User: An exposed phenylalanine on a strand, beside a short loop, marks this site on a DUF2958 domain-containing protein from Caulobacteraceae.

The target sequence is: MSLRFTVRQLARLHKNWAAMEAARETGGAFDPEPVVKVFTPDAGATWLIAAACPEGRLAFGVADLGQGFVEVGDVDLHELAAVRGRLGLPVEIDRWFRADRSLWTYQRQGAATGRLIT

The starting minibinder is: SKRVRRRFLKSFTAEVAKRILEKAERLGKEPKELVDEVVAEVYRERLKLVESERDKRDLEGFAKRLAKRMKENVKDSEGLREVYEELKRRLQ

Here is the predicted structure of the unmutated complex.
């Protein structure tokens, strides 16, 4: 089971993935605005995805799993698509989400409060 | 209007849970018995807040999935209350 990003979202995610790889090779900064919000409608988890590998499995973003920690890191999109909340609902893409902060600003503010505020 | 857009599906789920809990207590019924009617009530109200046809279809699909999964997974009011309280904390 997989998440269905739009063509525009995929283009942004793939472009950001290439930028992330380039930054890792040069030691440069990588701090884009997240592209997509994924969340559990029946639990407290939220992911903001900023980059995704064109092969379609690896992604990178910031996550709040509902336990007071907000962390940046790798995301396995197949595992994300399999996440279920307490009522058994699959995760959803928030089609209304528009980033108003960079990835690391989301992380810093989330870590300060224990919650990812989107 | 725009004030509910960011947390729309969580607030939908929370409102359904809240109403089921209230009705189950008032009527002496099991939560499962109330799922379909409460989801339909909240769905009809929330549909008025959605303008595009794509968003209307997505809300309908979500409401159907929620009703199905609640009937499968909600055992009693205690479990449903735990879900409601978690969602309420996240919605402030």
């Amino acid at each position: 089971m997989s998440l269905r990003f739009t063509v525009r979202q995929l283009a942004r995610l793939h472009k950001n993935w290439a930028a992330m790889e380039a930054a890792r090779e040069t030691g440069g900064a990588f701090d884009p605005e997240p592209v997509v919000k994924v969340f559990t409608p029946d639990a407290g988890a939220t992911w903001l995805i900023a980059a995704a590998c064109p092969e379609g499995r690896l992604a990178f973003g910031v996550a709040d799993l509902g336990q007071g920690f907000v962390e940046v890191g790798d995301v396995d999109l197949h595992e994300l698509a399999a996440v279920r909340g307490r009522l058994g609902l699959p995760v959803e893409i928030d089609r209304w989400f528009r980033a108003d902060r960079s990835l690391w600003t989301y992380q810093r503010q989330g870590a300060a409060t224990g919650r990812l505020i989107t | 209007s725009k004030r509910v857009r960011r947390r729309f599906l969580k607030s939908f789920t929370a409102e359904v849970a809240k109403r089921i809990l209230e009705k189950a207590e008032r009527l002496g019924k099991e939560p499962k018995e109330l799922v379909d009617e409460v989801v339909a009530e909240v769905y009809r109200e929330r549909l008025k807040l959605v303008e595009s046809e794509r968003d209307k279809r997505d809300l309908e699909g979500f409401a159907k999935r929620l009703a199905k999964r609640m009937k499968e997974n909600v055992k009693d009011s205690e479990g449903l209350r735990e879900v409601y309280e978690e969602l309420k904390r996240r919605l402030q």

How do they meet?

Advisor: Every structure and outcome here comes from prediction, with nothing measured. The binder's first helix lies against that phenylalanine, target Phe39, and nearby Pro41. Its third helix reaches from target Leu87 to Arg95, and its fourth meets target Asp42, Ala43, Gly44 and Arg86. Each variant is compared with the incumbent, the best design so far.

User: Would you expect K10I to loosen the binder's hold?

Advisor: No, the predicted hold is about the same, so the start remains the incumbent. In the first helix, isoleucine rests on target Phe39 and Pro41 just as Lys10 does, suggesting that the lysine's charge adds little.

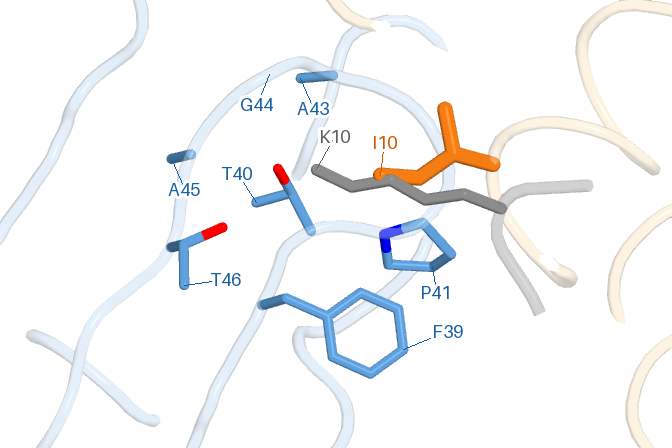
K10I, with the old side chain gray, the new one orange and target residues, including Phe39 and Pro41, blue. Throughout, dashed lines are the polar contacts of just the one model drawn; the description keeps to bonds found in a majority of the models.

User: Is binding diminished in the E86R variant?

Advisor: Yes, predicted binding is diminished. Binder Glu86, in the fourth helix, touches target Ala43, hydrogen-bonds to the Gly44 backbone and forms a salt bridge with target Arg86. The variant cannot be placed reliably, perhaps because that attraction becomes repulsion.

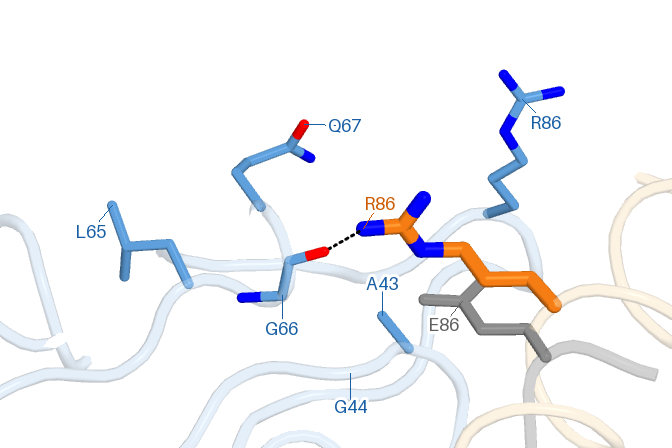
E86R near target Ala43, Gly44 and Arg86.

User: With V83Y, would the binder hold on more firmly?

Advisor: No, less firmly, as modelled. Binder Val83, also in the fourth helix, nestles against target Arg86 and Leu87. Tyrosine yields no dependable pose and may be too bulky.

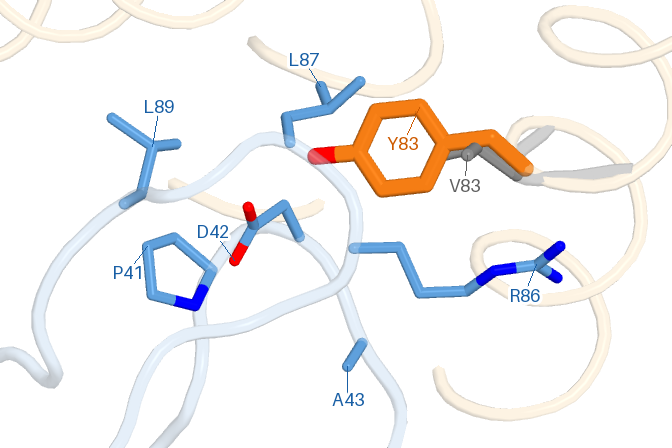
V83Y laid onto the earlier pose, near target Arg86 and Leu87.

User: Would you expect V83F to loosen the hold?

Advisor: Yes, it is predicted to loosen. Valine's packing again gives way to an uncertain placement. Phenylalanine lacks tyrosine's hydroxyl, so ring size is the likelier shared problem.

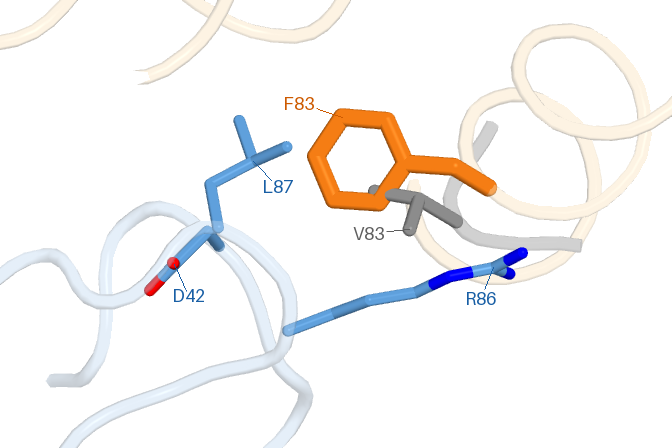
V83F beside target Asp42, Arg86 and Leu87.

User: Does D55S diminish binding?

Advisor: No, computed binding is essentially undiminished, and the incumbent stays. Binder Asp55, in the third helix, only grazes target Arg95 and Trp96, and serine still brushes Trp96. A few contacts made by binder Arg6 and Arg90 disappear without evident cost.

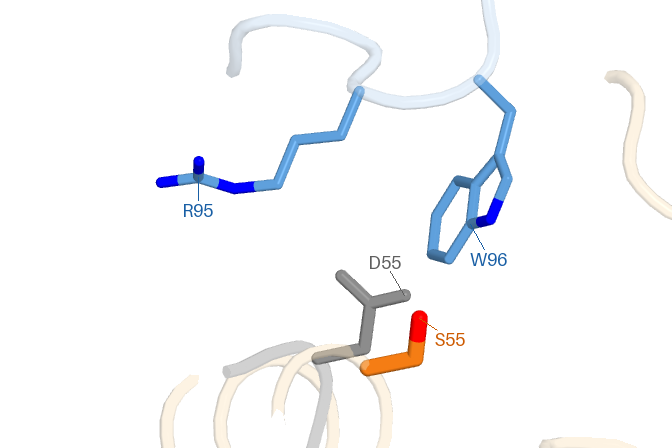
D55S beside target Arg95 and Trp96.

User: Would R69D give a firmer hold?

Advisor: No, the modelled hold is about as firm, so the swap is not kept. Binder Arg69, in the third helix, lies on target Gly88 and Leu89, while aspartate keeps only Leu89. Charge seems unimportant here.

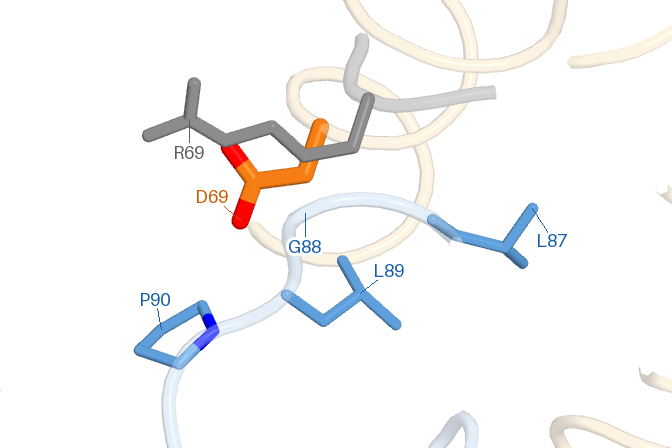
R69D near target Gly88 and Leu89.

User: Would you expect K10R to loosen the hold?

Advisor: No, the predicted hold tightens greatly, and this variant becomes the incumbent. Where lysine leans on target Phe39 and Pro41, arginine hydrogen-bonds to the backbone of target Thr40, Ala43 and Ala45 and touches Gly44. The charge is unchanged, so the gain probably comes from arginine's flat guanidinium group, which can donate hydrogen bonds to several carbonyls at once. Binder Thr13 also gains contact with target Asp42.

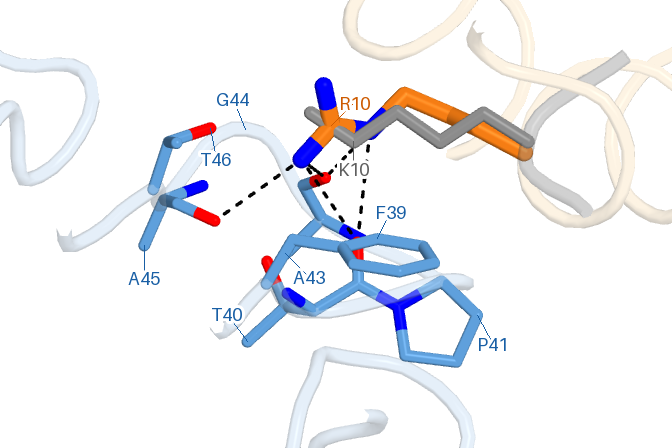
K10R with target Phe39, Thr40, Ala43, Gly44 and Ala45.

User: Is binding diminished in the L87M variant?

Advisor: Yes, it is predicted to weaken, so leucine stays. Binder Leu87, in the fourth helix, sits against target Asp42 and Ala43, whereas methionine touches only Asp42. The branched side chain may fit this loop more snugly.

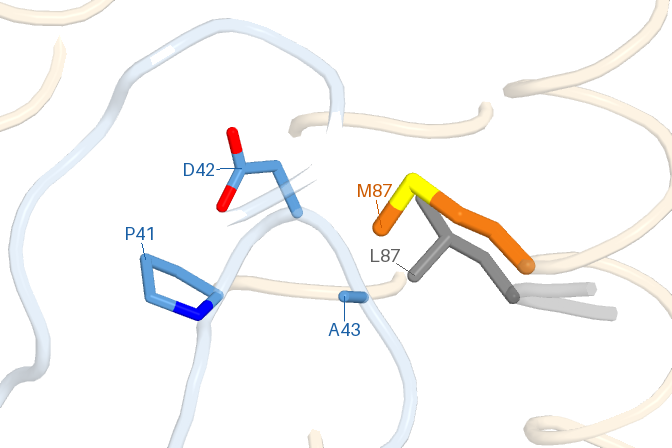
L87M beside target Asp42 and Ala43.

User: With L9F, would the binder hold on more firmly?

Advisor: No, less firmly, by prediction. Binder Leu9, in the first helix, contacts target Phe39 and Glu92, and phenylalanine keeps only Phe39. A large, rigid ring may sit awkwardly there.

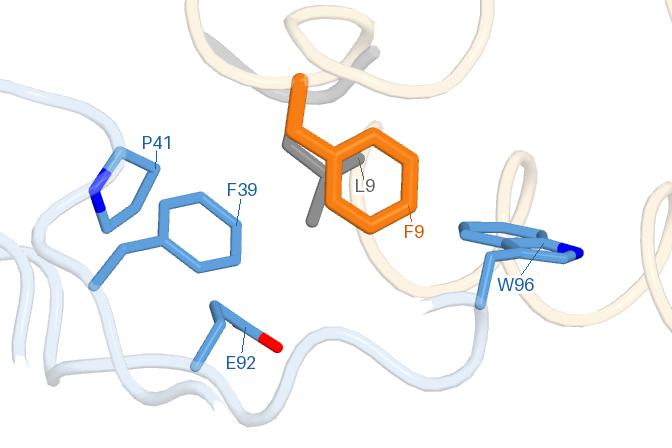
L9F near target Phe39 and Glu92.

User: Would you expect V83R to loosen the hold?

Advisor: Yes, the computed hold loosens sharply, with no trustworthy pose. Where valine fits against target Arg86 and Leu87, arginine brings both bulk and a positive charge, which plausibly repels the target's arginine.

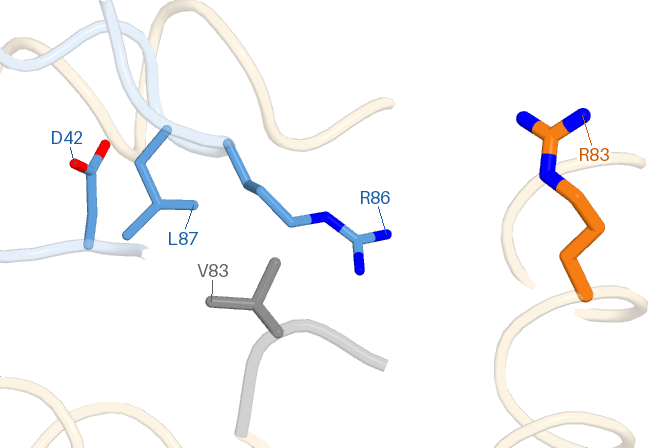
V83R laid onto the earlier pose, near target Asp42, Arg86 and Leu87.

User: Does R6E diminish binding?

Advisor: No, predicted binding is enhanced, and R6E joins K10R in the incumbent. Binder Arg6, in the first helix, only skims target Ile117 and Thr118. Glutamate forms a salt bridge with target Lys37, lies against Phe39, hydrogen-bonds to Thr46 and makes a backbone hydrogen bond with Asp94. Matching the lysine's charge probably helps seat this end of the binder. Nearby, binder Lys2, Arg3 and Arg5 gain contacts with target Asp100, Trp96 and Glu92, respectively.

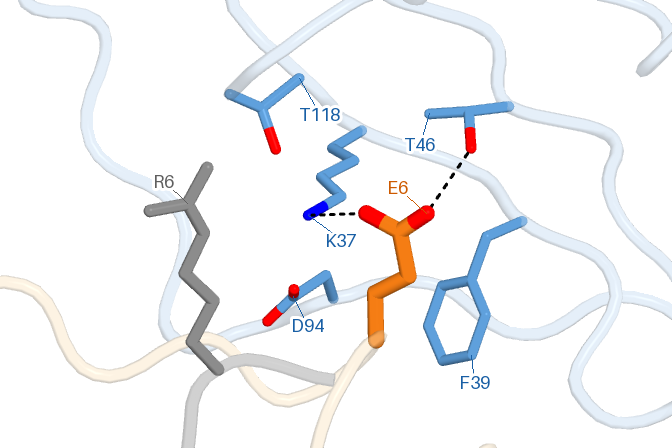
R6E, with the old binder laid onto the new pose, near target Lys37, Phe39, Thr46 and Asp94.

User: Would R5T give a firmer hold?

Advisor: Yes, a far firmer one is predicted, and the swap is carried forward. Binder Arg5, in the loop before the first helix, pairs with target Glu92, hydrogen-bonds with Ile93 and Asp94 and touches Trp96, but sits near the positive Arg95. Threonine keeps only Trp96. Meanwhile, binder Glu6 gains packing against target Asp94, and binder Arg10 against target Phe39. Less repulsion or better seating of the helix may contribute, but with several polar bonds lost, the contacts do not fully explain the gain.

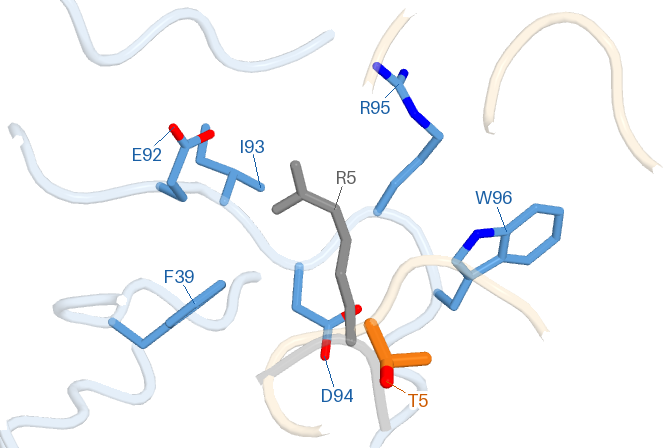
R5T near target Glu92, Asp94, Arg95 and Trp96.

User: Would you expect E6I to loosen the hold?

Advisor: Yes, the modelled hold loosens greatly, and the binder's placement becomes uncertain. Binder Glu6 contacts target Lys37, Phe39 and Asp94. Isoleucine could supply packing but no salt bridge to Lys37, which suggests that the carboxylate matters.

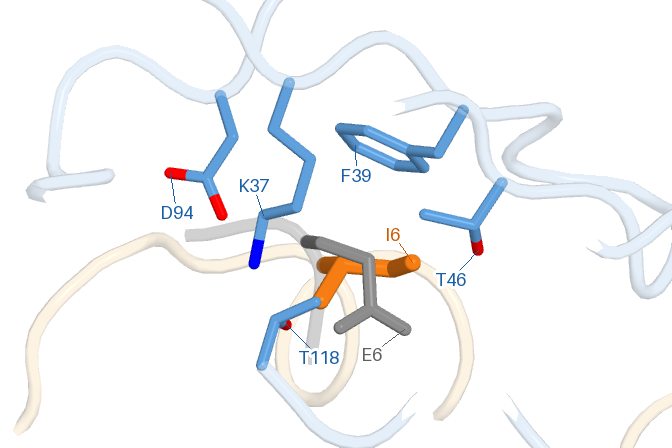
E6I near target Lys37, Phe39 and Asp94.

User: Is binding diminished in the E6K variant?

Advisor: Yes, predicted binding falls steeply, again without a reliable pose, so glutamate stays. Lysine would set a positive charge near target Lys37. Arginine, isoleucine and lysine all trail glutamate, consistent with a preference for negative charge here.

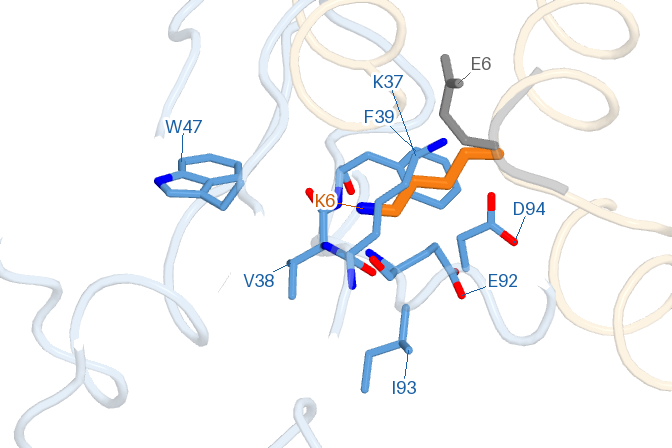
E6K laid onto the earlier pose, near target Lys37, Phe39 and Asp94.

User: With V74F, would the binder hold on more firmly?

Advisor: No, about as firmly in the prediction, and the incumbent stands. Binder Val74, in a loop, hardly reaches target Leu87, and phenylalanine finds no lasting contact. The position appears peripheral.

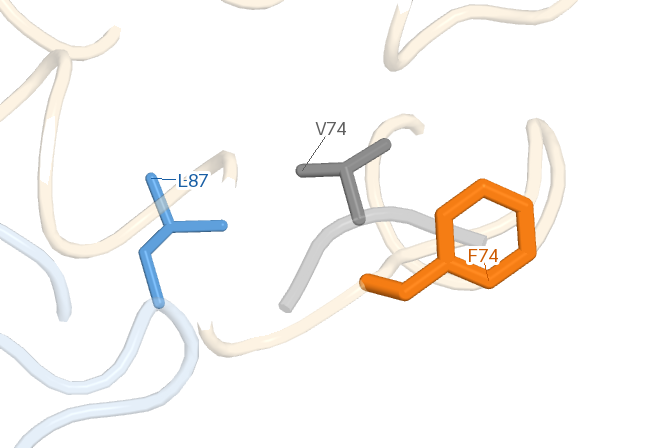
V74F near target Leu87.

User: Would you expect E82Y to loosen the hold?

Advisor: No, the computed hold is much the same, and the swap is left out. Binder Glu82, in the fourth helix, forms a salt bridge with target Arg86, while tyrosine lies against that residue. Packing may compensate, or the bridge may be worth little.

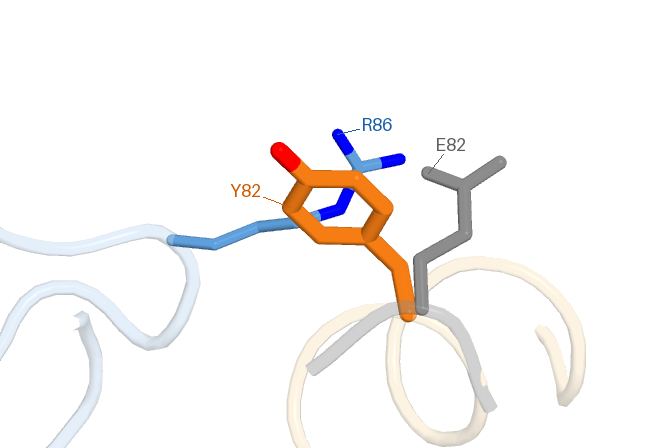
E82Y beside target Arg86.

User: Does R69G diminish binding?

Advisor: No, predicted binding is about level, leaving the incumbent in place. Binder Arg69 here hydrogen-bonds to the target's Gly88 backbone and rests on Gly88 and Leu89, whereas glycine merely brushes target Leu87. Together with R69D, this suggests that the arginine is dispensable.

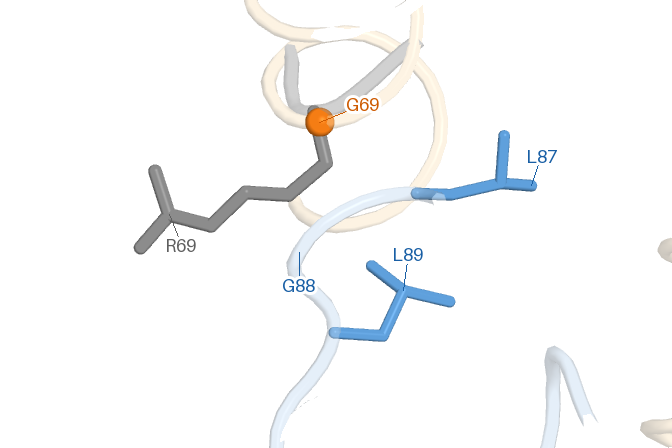
R69G near target Leu87, Gly88 and Leu89.

User: Would L9V give a firmer hold?

Advisor: No, the expected hold is about as firm, so leucine remains. Binder Leu9 now touches only target Phe39, and valine touches both Phe39 and Pro41. A smaller aliphatic side chain apparently serves where an aromatic ring does not.

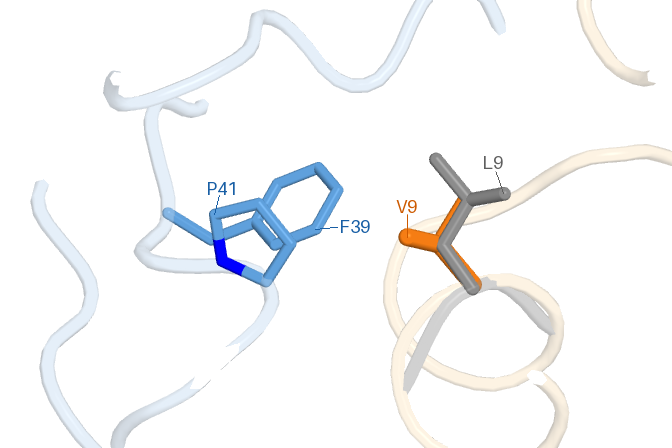
L9V beside target Phe39 and Pro41.

User: Would you expect V83A to loosen the hold?

Advisor: No, the predicted hold is essentially unchanged, and the incumbent stays. Alanine preserves valine's contacts with target Arg86 and Leu87. Since tyrosine, phenylalanine and arginine all fare worse, this position seems to have a size limit.

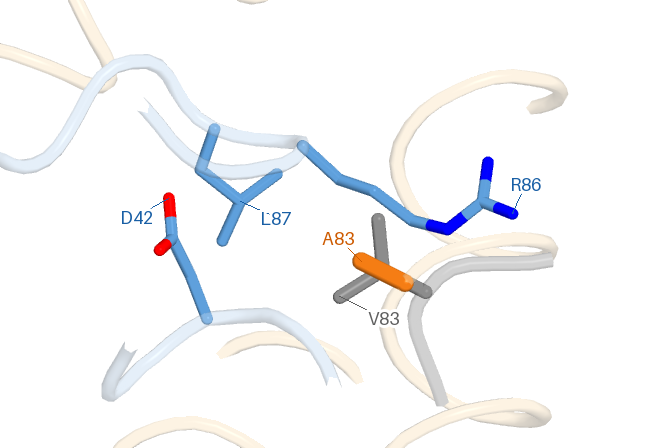
V83A beside target Asp42, Arg86 and Leu87.

User: Which design comes out best overall?

Advisor: The one carrying R5T, R6E and K10R, which is predicted to bind far better than the start, with a confidently modelled interface.

Its sequence is: SKRVTERFLRSFTAEVAKRILEKAERLGKEPKELVDEVVAEVYRERLKLVESERDKRDLEGFAKRLAKRMKENVKDSEGLREVYEELKRRLQ

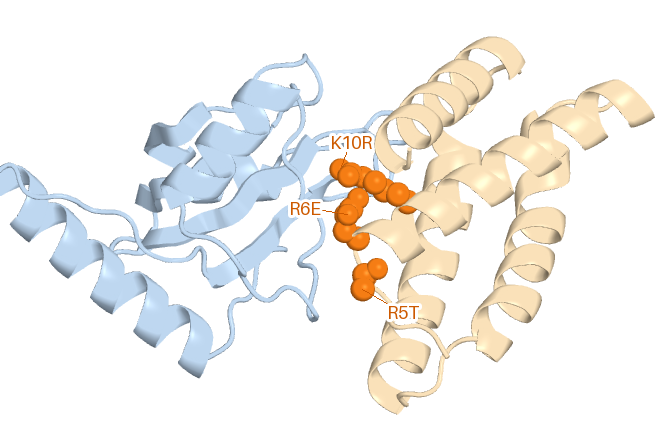
The whole final complex, with the target pale blue, the binder pale orange and the side chains changed by R5T, R6E and K10R as orange spheres.

User: What does this target want from a binder?

Advisor: The predictions favor well-matched polar groups around target Phe39: arginine at binder position 10 to bond with the backbone from target Thr40 to Ala45, and glutamate at binder position 6 to pair with target Lys37. At binder position 5, beside target Arg95 and Trp96, they prefer threonine to arginine despite its fewer contacts.

They also favor compact nonpolar side chains on the binder: leucine or valine at 9, valine or alanine at 83, and leucine over methionine at 87. Binder Glu86, beside target Ala43 and Gly44, is worth keeping, while binder positions 55, 69, 74 and 82 tolerate the swaps tried. The binder changes they disfavor are isoleucine or a positive charge at 6, phenylalanine at 9, bulk at 83, and arginine at 83 or 86, close to the target's own Arg86.